The target was subunit F of a bacterial V-type ATP synthase.

Target sequence: MKIAIIGEKDAILGFSALGIETYPVTDAKEAGERLKNLTQNRDYATIYLTESLSSQIKELITELSDFSNIVVIPGRGESLGLARERLKKISEKALGTDVLSNEE

Starting nanobody, numbered consecutively rather than by an antibody scheme: QVQLVESGGGSVQAGGSLRLSCAASGRTSDLKYVAWFRQAPGKERENVAVIRIKSGSTYYAESVKGRFTISRDNAKNTVYLQMNSLKPEDTAVYYCAATRENYMFPDPEEHYDYWGQGTQVTVSS

This is the structural model for those sequences.
């Protein structure tokens, strides 16, 4: 199963180098449309979404979370770097959906 | 909306134990994380522990690992913080907080939308 990331182009550009499907969007409306399309496709174990976009579509995320694992990630700064490191490990191991389980 | 109410705070001698409770009411079925934060006088509020409600997975700040345990009772919509081997530096107001969002990093306080009023914990030498 695959993983995908939706976010601002500058935030997510580097994830394609890790073999992660990237979906750059320009606003929350486009993010919502992309998220709906990806959740209909059962090929994705997890769909990642940047914080700035997620904050504008929280109700939609809640609704779609019954059908897909949607995880919010930082969109900039040092925190985005930490997210990239974790996603690199996840994609190499094909891990599940519980991000807190990485500690064990 | 969700209401969070902390209880179980109080005064204790160093080395002692306390158990905090966070009772949740309202729409609780889609909460993703519940966390404990604390704020000592003159300091910024800091994360102490997080639990993912669905799986029971936990995270602890380094300063409390091995001494504190976060747990849940989903039937009672209550999250607990068992605090053992308490030290004077554990003195703070302890807050329960919750979020409906599944964050990759759930420890920052800005990710939490629902907050209790806080309960005082005082540890004396």
């Amino acid at each position: 199963m695959k993983i995908a990331i939706i976010g601002e182009k500058d935030a997510i550009l580097g994830f394609s180098a890790l073999g992660i499907e990237t979906y750059p969007v320009t606003d929350a409306k486009e993010a919502g449309e992309r998220l709906k399309n990806l959740t209909q496709n059962r090929d994705y174990a997890t769909i990642y979404l940047t914080e700035s976009l997620s904050s504008q579509i929280k109700e939609l995320i809640t609704e779609l979370s019954d059908f897909s694992n949607i995880v919010v990630i930082p969109g900039r700064g040092e925190s985005l770097g930490l997210a990239r490191e974790r996603l690199k490990k996840i994609s190499e191991k094909a891990l599940g959906t519980d991000v807190l389980s990485n500690e064990e | 909306q969700v209401q969070l109410v902390e209880s179980g705070g109080g005064s204790v001698q160093a080395g002692g134990s306390l158990r905090l409770s966070c009772a949740a009411s309202g729409r609780t079925s889609d909460l993703k994380y519940v966390a404990w934060f604390r704020q000592a006088p003159g300091k910024e509020r800091e994360n102490v522990a997080v639990i993912r409600i669905k799986s029971g997975s936990t995270y602890y700040a380094e300063s409390v690992k091995g001494r504190f345990t976060i747990s849940r009772d989903n039937a009672k919509n209550t999250v607990y913080l068992q605090m053992n081997s308490l030290k004077p530096e554990d003195t703070a107001v302890y807050y329960c907080a919750a979020t409906r969002e599944n964050y990759m990093f759930p420890d920052p306080e800005e990710h939490y939308d629902y907050w209790g009023q806080g309960t005082q914990v005082t540890v004396s030498s």

All structures and changes in binding described here were computed, and none has been tested in the laboratory.

## Round 1: positions 50, 57 and 102

The nanobody received isoleucine in place of Val50, aspartate in place of Ser57 and tyrosine in place of Asn102, and predicted affinity increased. The first two, in CDR2, made no stable target contact before or after. In CDR3, Asn102 had hydrogen-bonded to the target's Asn69 and the backbone of Ile70. Tyrosine traded those bonds for packing on the target's Val71, while keeping a backbone-to-backbone hydrogen bond with Val72. A ring on this hydrophobic strand plausibly helped, though its effect was not isolated. The variant became the reference, the design to which further substitutions were added and compared.

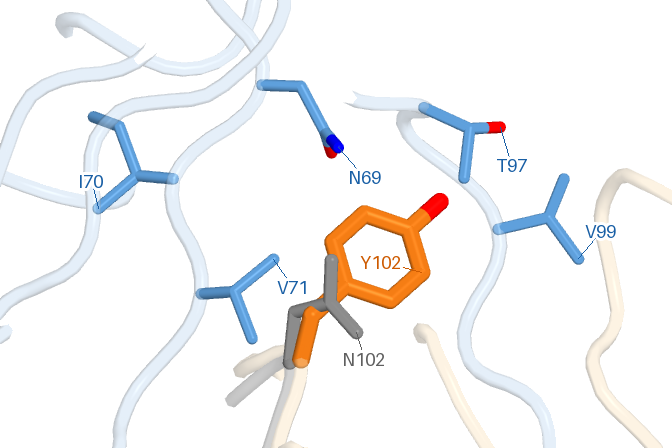
Tyrosine in place of Asn102 near the target's Asn69, Ile70 and Val71, with the old side chain gray, the new one orange and target residues blue. Dashes in these pictures mark polar contacts in a single prediction; the description keeps to bonds found in a majority of the models.

## Round 2: positions 59 and 113

Isoleucine in place of Tyr59, together with proline in place of Asp113, was predicted to be very harmful. Tyr59 in CDR2 had rested against the target's Asn102, and Asp113 in CDR3 had formed a salt bridge with the target's Lys58. Both contacts disappeared and the nanobody shifted. Either loss, or proline's constraint on the backbone, could have been responsible. The reference was unchanged.

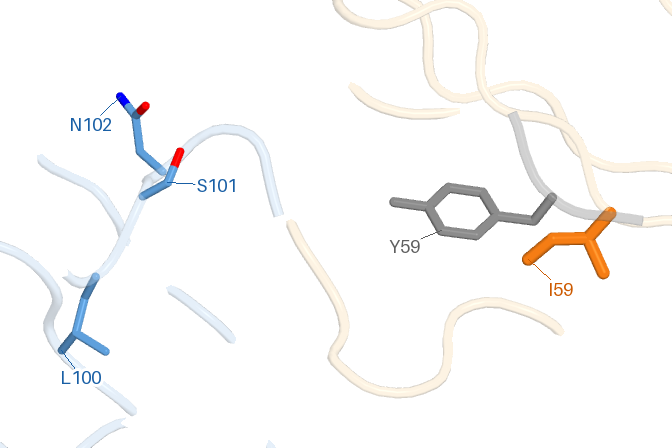
Isoleucine in place of Tyr59, with the target's Leu100, Ser101 and Asn102.

## Round 3: position 101

With tyrosine in place of Glu101 in CDR3, the nanobody outperformed the reference in silico. Glutamate had only packed against the target's Lys58, without forming a salt bridge. Tyrosine kept that contact, reached Ile61 on the same helix and hydrogen-bonded to Thr62. This patch seemed to reward nonpolar surface more than an opposite charge. The variant became the new reference.

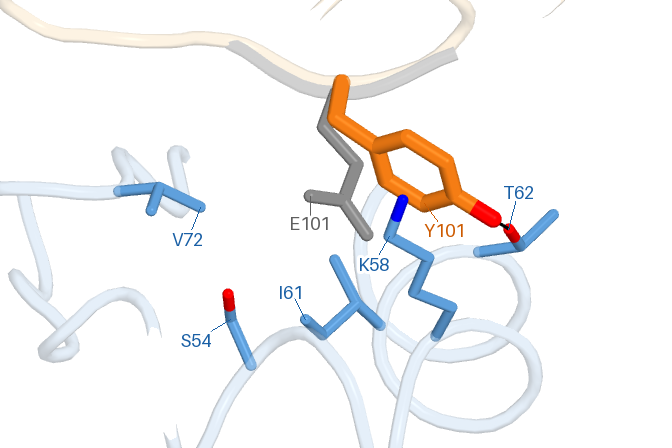
Tyrosine in place of Glu101, beside the target's Lys58, Ile61 and Thr62.

## Round 4: position 103

Glutamate in place of Tyr103 decreased predicted affinity sharply. The CDR3 tyrosine had lain against the target's Val72, whereas the variant could not be placed on the target reliably. A carboxylate is costly to strip of water and was probably a poor substitute for a ring beside valine. It was not kept.

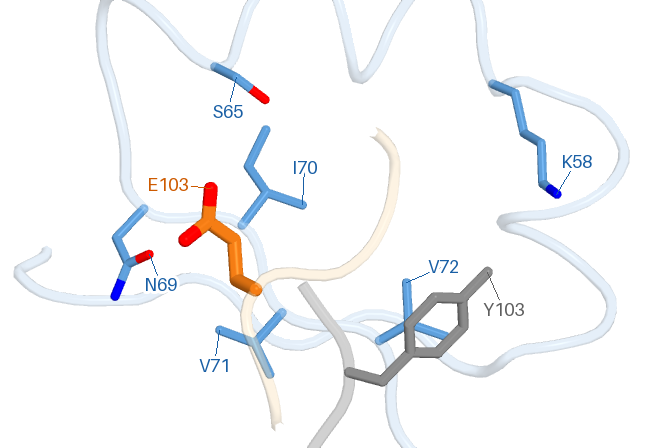
Glutamate in place of Tyr103, laid onto the reference pose near the target's Lys58, Val71 and Val72.

## Round 5: positions 33 and 100

Glutamate in place of Tyr33 in CDR1 and proline in place of Arg100 in CDR3 were together predicted to be strongly harmful. Neither position held a lasting target contact before or after, but the pose moved. The nanobody's Arg52, Asp57 and Tyr59 came against the target's Leu100, while its Tyr101 lost the hydrogen bond to the target's Thr62. The damage appeared indirect and could not be assigned from this pair alone, which was dropped.

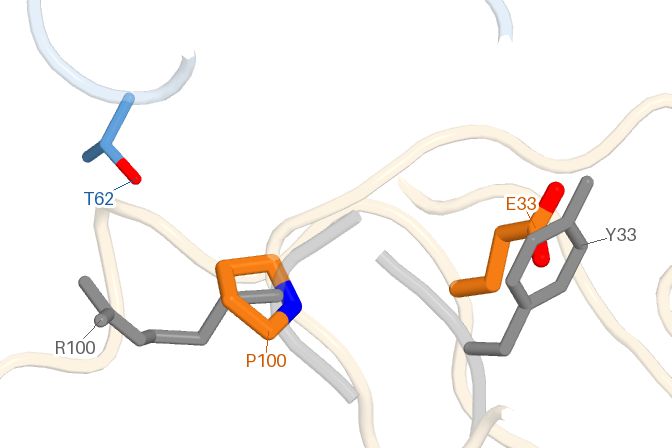
Glutamate in place of Tyr33 and proline in place of Arg100, with the target's Thr62.

## Round 6: positions 103 and 104

A variant with methionine in place of Tyr103 and tryptophan in place of Met104 underperformed badly in silico. Met104 in CDR3 had nestled among the target's Tyr48, Ile73, Ala83, Arg86 and Leu87, with its backbone hydrogen-bonded to Val72 and Arg86. The variant had no dependable binding pose. Tryptophan may have been too bulky for that pocket, but the ring at 103 was lost at the same time. The reference stood.

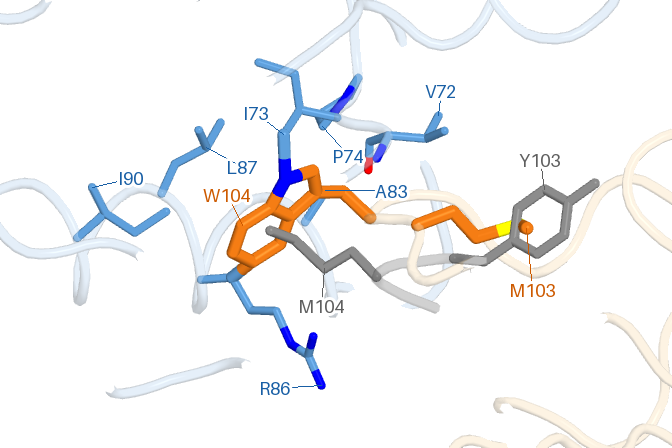
Tryptophan in place of Met104 and methionine in place of Tyr103, with the target's Val72, Ile73, Ala83, Arg86 and Leu87.

## Round 7: positions 104 and 111

Aspartate in place of Met104 and tyrosine in place of His111 brought a large decrease in predicted affinity. Methionine had occupied the pocket, and His111 in CDR3 had hydrogen-bonded to the target's Glu51. No credible arrangement emerged for the variant. A short, charged side chain was likely ill suited to the mostly nonpolar pocket, even with the target's Arg86 nearby, although the histidine may also have mattered. Neither substitution was retained.

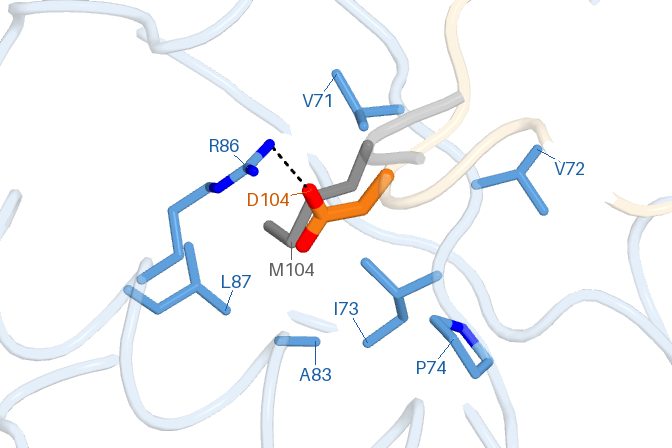
Aspartate in place of Met104, with the target's Ile73, Ala83, Arg86 and Leu87.

## Round 8: positions 101, 103 and 113

Leucine in place of Tyr101, leucine in place of Tyr103 and glycine in place of Asp113 were jointly predicted to be very harmful. Leu101 packed on the target's Lys58, Ile61 and Val72 but could not hydrogen-bond to Thr62. Leu103 still touched the target's Val72, and glycine gave up the salt bridge to Lys58. In the shifted pose, the nanobody's Glu110 lay near the target's Glu51, where like charges could repel. No single cause could be picked out, and the set was discarded.

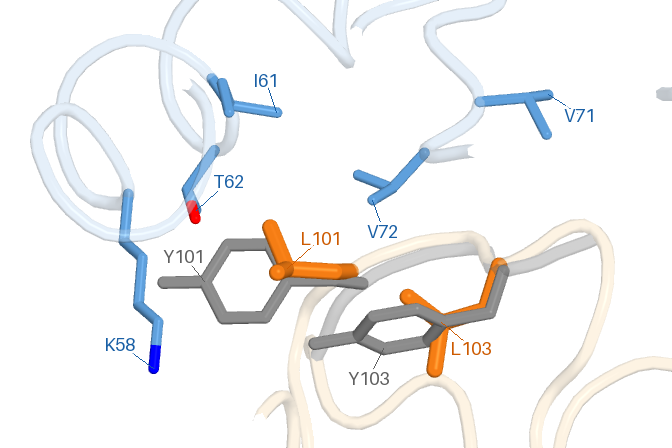
Leucines in place of Tyr101 and Tyr103, near the target's Lys58, Ile61, Thr62 and Val72.

## Round 9: position 33

Glutamate in place of Tyr33, this time alone, greatly decreased predicted affinity. Neither side chain engaged the target steadily, yet the nanobody moved. Its Lys32 and Arg100 gained salt bridges to the target's Asp66 and Glu59, respectively, and its Arg52 met the target's Leu100. Meanwhile, its Met104 lost the backbone bond to the target's Arg86, and its Phe105 left the target's Pro74 and Leu82. Tyr33 may therefore have supported the seating of CDR3, and this substitution could alone account for round 5. The tyrosine stayed.

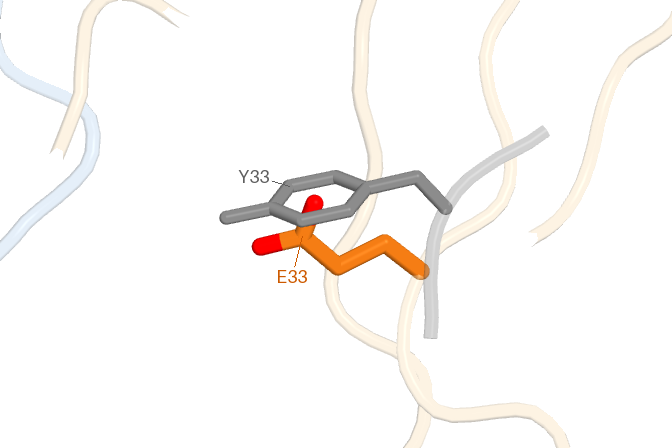
Glutamate in place of Tyr33, with no target residue close enough to be drawn.

## Round 10: positions 103 and 104

With phenylalanine in place of both Tyr103 and Met104, the design underperformed in silico. Phe103 preserved the packing on the target's Val72. Phe104 kept methionine's neighbors, added the target's Ile90, Thr97 and Asp98, and exchanged the backbone bond to Arg86 for one to Val99. As the pose adjusted, the nanobody's Tyr33 and Ile50 reached the target's Leu100, Tyr33 bonded to the target's Asp98, and Phe105 slipped off the target's Arg86. The broader contact did not explain the decline, which might have reflected strain around a rigid ring. The pair was set aside.

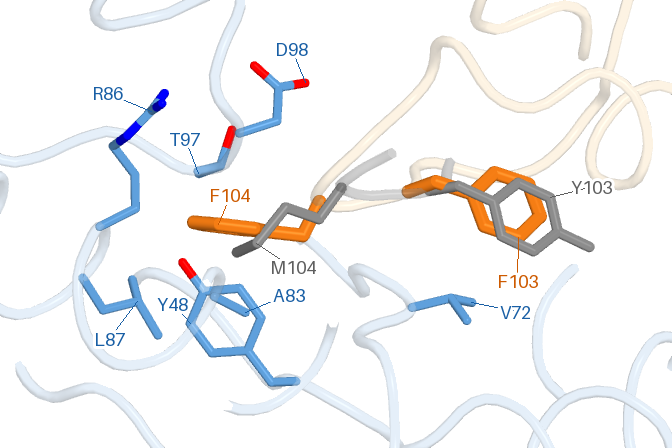
Phenylalanines in place of Met104 and Tyr103, with the target's Tyr48, Val72, Arg86, Thr97 and Asp98.

## Round 11: position 103

Leucine in place of Tyr103 was predicted to be highly harmful. Where tyrosine had covered the target's Val72, leucine left the complex without a trustworthy pose. Hydrophobicity alone was evidently insufficient, suggesting that the flat ring mattered for packing or for the shape of CDR3. This substitution may also have explained much of round 8, and it was not adopted.

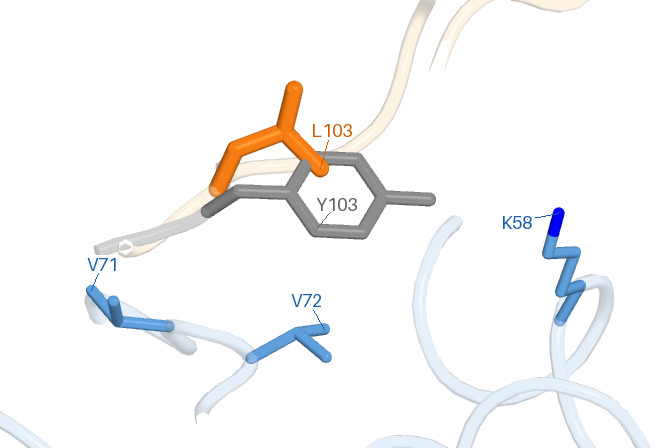
Leucine in place of Tyr103, laid onto the reference pose beside the target's Lys58, Val71 and Val72.

## Round 12: positions 102, 104 and 105

Glutamate in place of Tyr102, leucine in place of Met104 and asparagine in place of Phe105 decreased predicted affinity steeply. Glu102 kept tyrosine's contacts with the target's Val71 and Val72. Leu104 retained the backbone bonds but no longer reached the target's Tyr48 or Leu87. Phe105 in CDR3 had packed on the target's Pro74, Leu82, Ala83 and Arg86, and asparagine held on to none of them. Lost hydrophobic packing was a likely cause, though the individual shares were unknown. The reference remained.

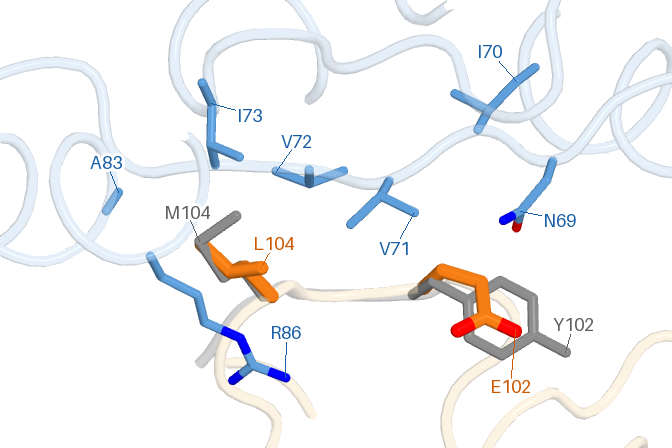
Leucine in place of Met104 and glutamate in place of Tyr102, with the target's Val71, Val72, Ile73, Ala83 and Arg86.

## Round 13: positions 105 and 113

Tyrosine in place of Phe105, paired with leucine in place of Asp113, was predicted to be harmful. Tyr105 stayed on the target's Pro74 and Ala83, reached Val99 and hydrogen-bonded to the backbone of Leu82, but stopped packing on Leu82 and Arg86. Leu113 could not maintain the salt bridge to the target's Lys58. The pose shifted, giving the nanobody's Tyr33 and Ile50 the contacts seen in round 10 and costing Met104 its backbone bond to the target's Arg86. The gains apparently failed to offset the losses, and neither substitution went forward.

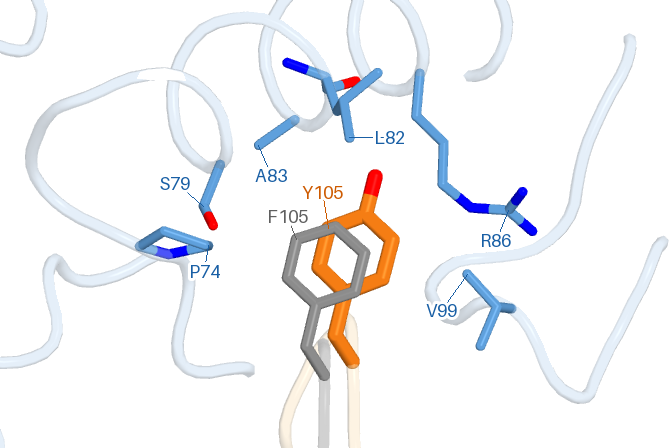
Tyrosine in place of Phe105, among the target's Pro74, Leu82, Ala83, Arg86 and Val99.

## Round 14: position 102

Leucine in place of Tyr102 was predicted to be harmless, with no clear gain. It kept the packing on the target's Val71 and the backbone bond with Val72, and also touched Asn69, so this position did not seem to need a ring. A shift in pose broke the bridge between the nanobody's Asp113 and the target's Lys58, which cautioned against blaming earlier declines on that bridge alone. The reference kept its tyrosine.

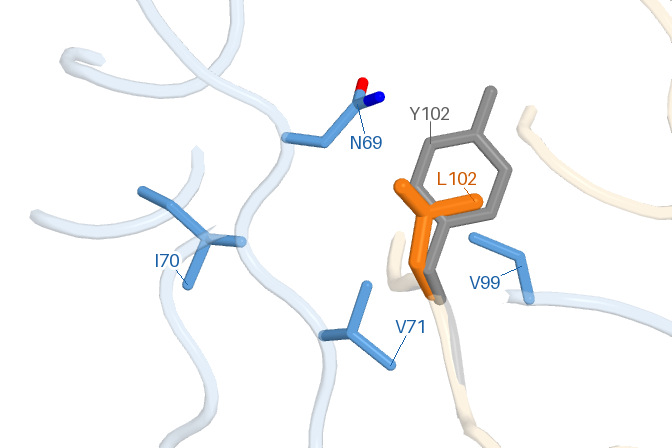
Leucine in place of Tyr102, next to the target's Asn69, Ile70 and Val71.

## Round 15: position 103

The nanobody with aspartate in place of Tyr103 underperformed by a wide margin in silico. With the ring gone from the target's Val72, the binding pose became uncertain. Since glutamate and leucine had fared similarly, the missing ring was a more consistent explanation than charge alone. Tyr103 was retained.

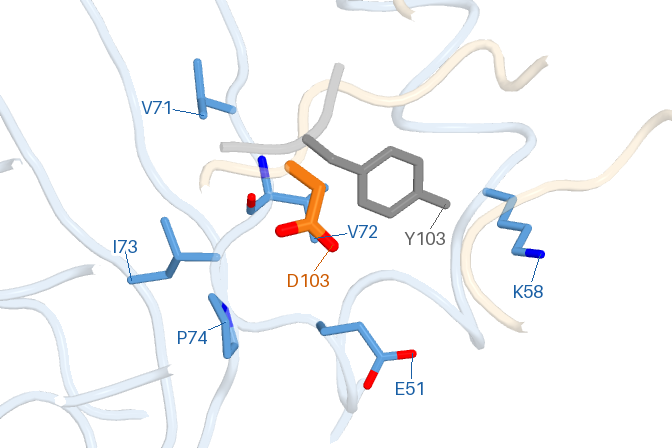
Aspartate in place of Tyr103, with the target's Glu51, Lys58, Val72 and Pro74.

## Round 16: position 30

Serine in place of Asp30 left predicted affinity essentially unchanged. This CDR1 aspartate had only grazed the target's Thr62, and serine made no persistent contact. The pose moved and the nanobody's Phe105 parted from the target's Arg86, suggesting that both contacts were dispensable. The substitution was not carried forward.

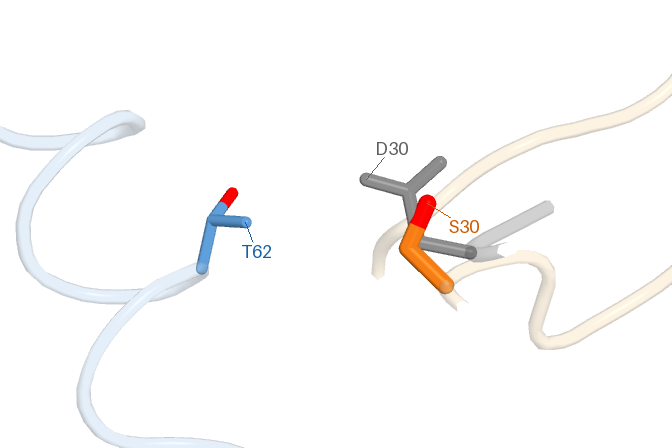
Serine in place of Asp30, near the target's Thr62.

## Round 17: position 105

Isoleucine in place of Phe105 decreased predicted affinity. It still packed on the target's Pro74 and Leu82 and picked up Ser79, but lost Ala83 and Arg86. The smaller, branched side chain probably covered this surface between loop and helix less fully than a ring did. Phenylalanine remained in the reference.

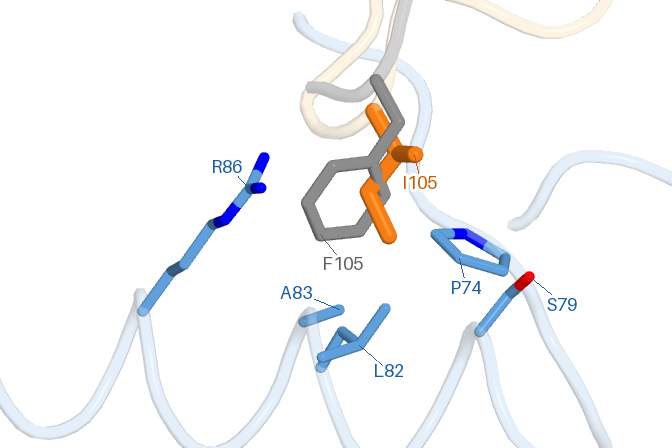
Isoleucine in place of Phe105, with the target's Pro74, Ser79, Leu82, Ala83 and Arg86.

## Round 18: positions 103 and 104

Valine in place of Tyr103 and leucine in place of Met104 were predicted to be severely harmful as a pair. The nanobody adopted a different pose, in which Val103 had no stable partner and Leu104 had left the pocket for the target's Lys36 and Gln40. Because Leu104 had stayed in the pocket in round 12, losing Tyr103 plausibly contributed to the move. The variant was dropped.

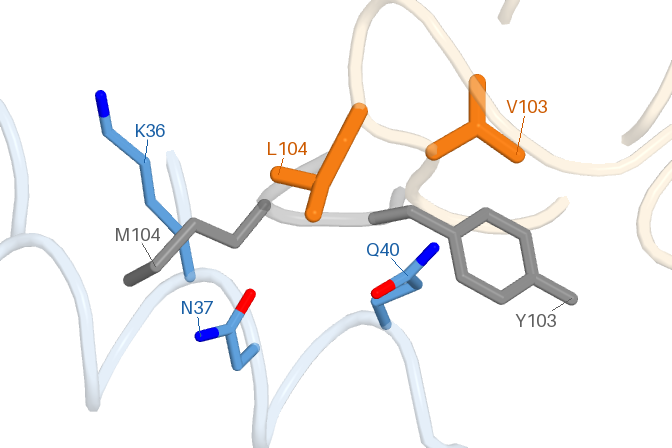
Leucine in place of Met104 and valine in place of Tyr103, with the reference laid onto the new pose near the target's Lys36, Asn37 and Gln40.

## Round 19: positions 100 and 101

Proline in place of Arg100, combined with leucine in place of Tyr101, increased predicted affinity. Arginine had lacked a steady contact, and proline only brushed the target's Thr62. Leucine kept the packing on the target's Lys58 and Ile61 without the hydrogen bond to Thr62, against which the nanobody's Asp30 settled as the pose shifted. Proline may have stiffened CDR3 in a useful shape, but neither substitution was tested alone. Both had appeared in much poorer variants, in rounds 5 and 8, alongside substitutions predicted to be damaging by themselves. This variant became the reference.

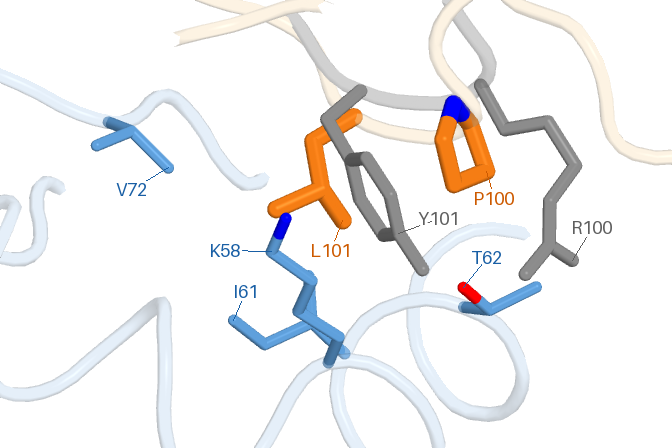
Leucine in place of Tyr101 and proline in place of Arg100, with the target's Lys58, Ile61, Thr62 and Val72.

## The resulting design and the target's preferences

The round 19 variant was the best overall and far outperformed the starting nanobody in silico. It carried Ile50, Asp57, Pro100, Leu101 and Tyr102, and its interface was modeled with confidence.

Final sequence: QVQLVESGGGSVQAGGSLRLSCAASGRTSDLKYVAWFRQAPGKERENVAIIRIKSGDTYYAESVKGRFTISRDNAKNTVYLQMNSLKPEDTAVYYCAATPLYYMFPDPEEHYDYWGQGTQVTVSS

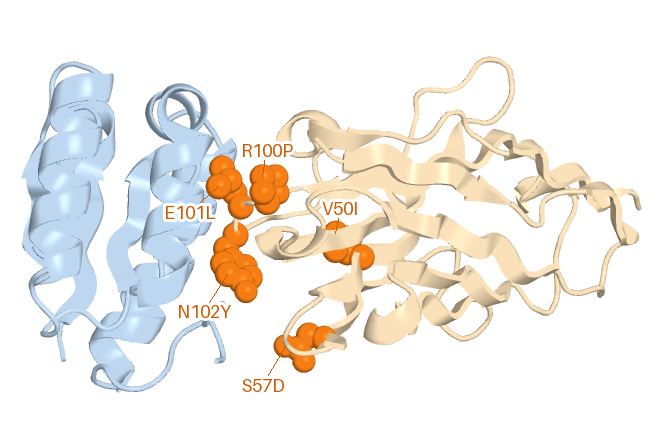
The final complex, with the target pale blue, the nanobody pale orange and side chains that differ from the start as orange spheres.

The predictions favored an interface carried by CDR3 residues 101 to 105, with the backbone at 102 and 104 hydrogen-bonded to the target's Val72. Position 101 suited leucine or tyrosine against the target's Lys58 and Ile61, with proline at 100 accompanying the leucine. Position 102 accepted either of those two side chains over the target's Val71. Position 103 appeared to need an aromatic ring on the target's Val72, and tyrosine did best. No variant lacking methionine at 104 matched its reference, although each carried other substitutions. That flexible side chain fitted the pocket lined by the target's Tyr48, Ile73, Ala83, Arg86 and Leu87. Phenylalanine was preferred at 105, against the target's Pro74, Leu82 and Ala83.

Around this core, the predictions favored keeping Tyr33, which in the final model joined the nanobody's Arg52 against the target's Leu100. His111 and Asp113 supplied polar contacts to the target's Glu51 and Lys58, though their individual value was not established. The models argued against acidic residues at 33 and 103, aliphatic replacements for the rings at 103 and 105, and new peripheral contacts gained at the expense of the central CDR3 packing.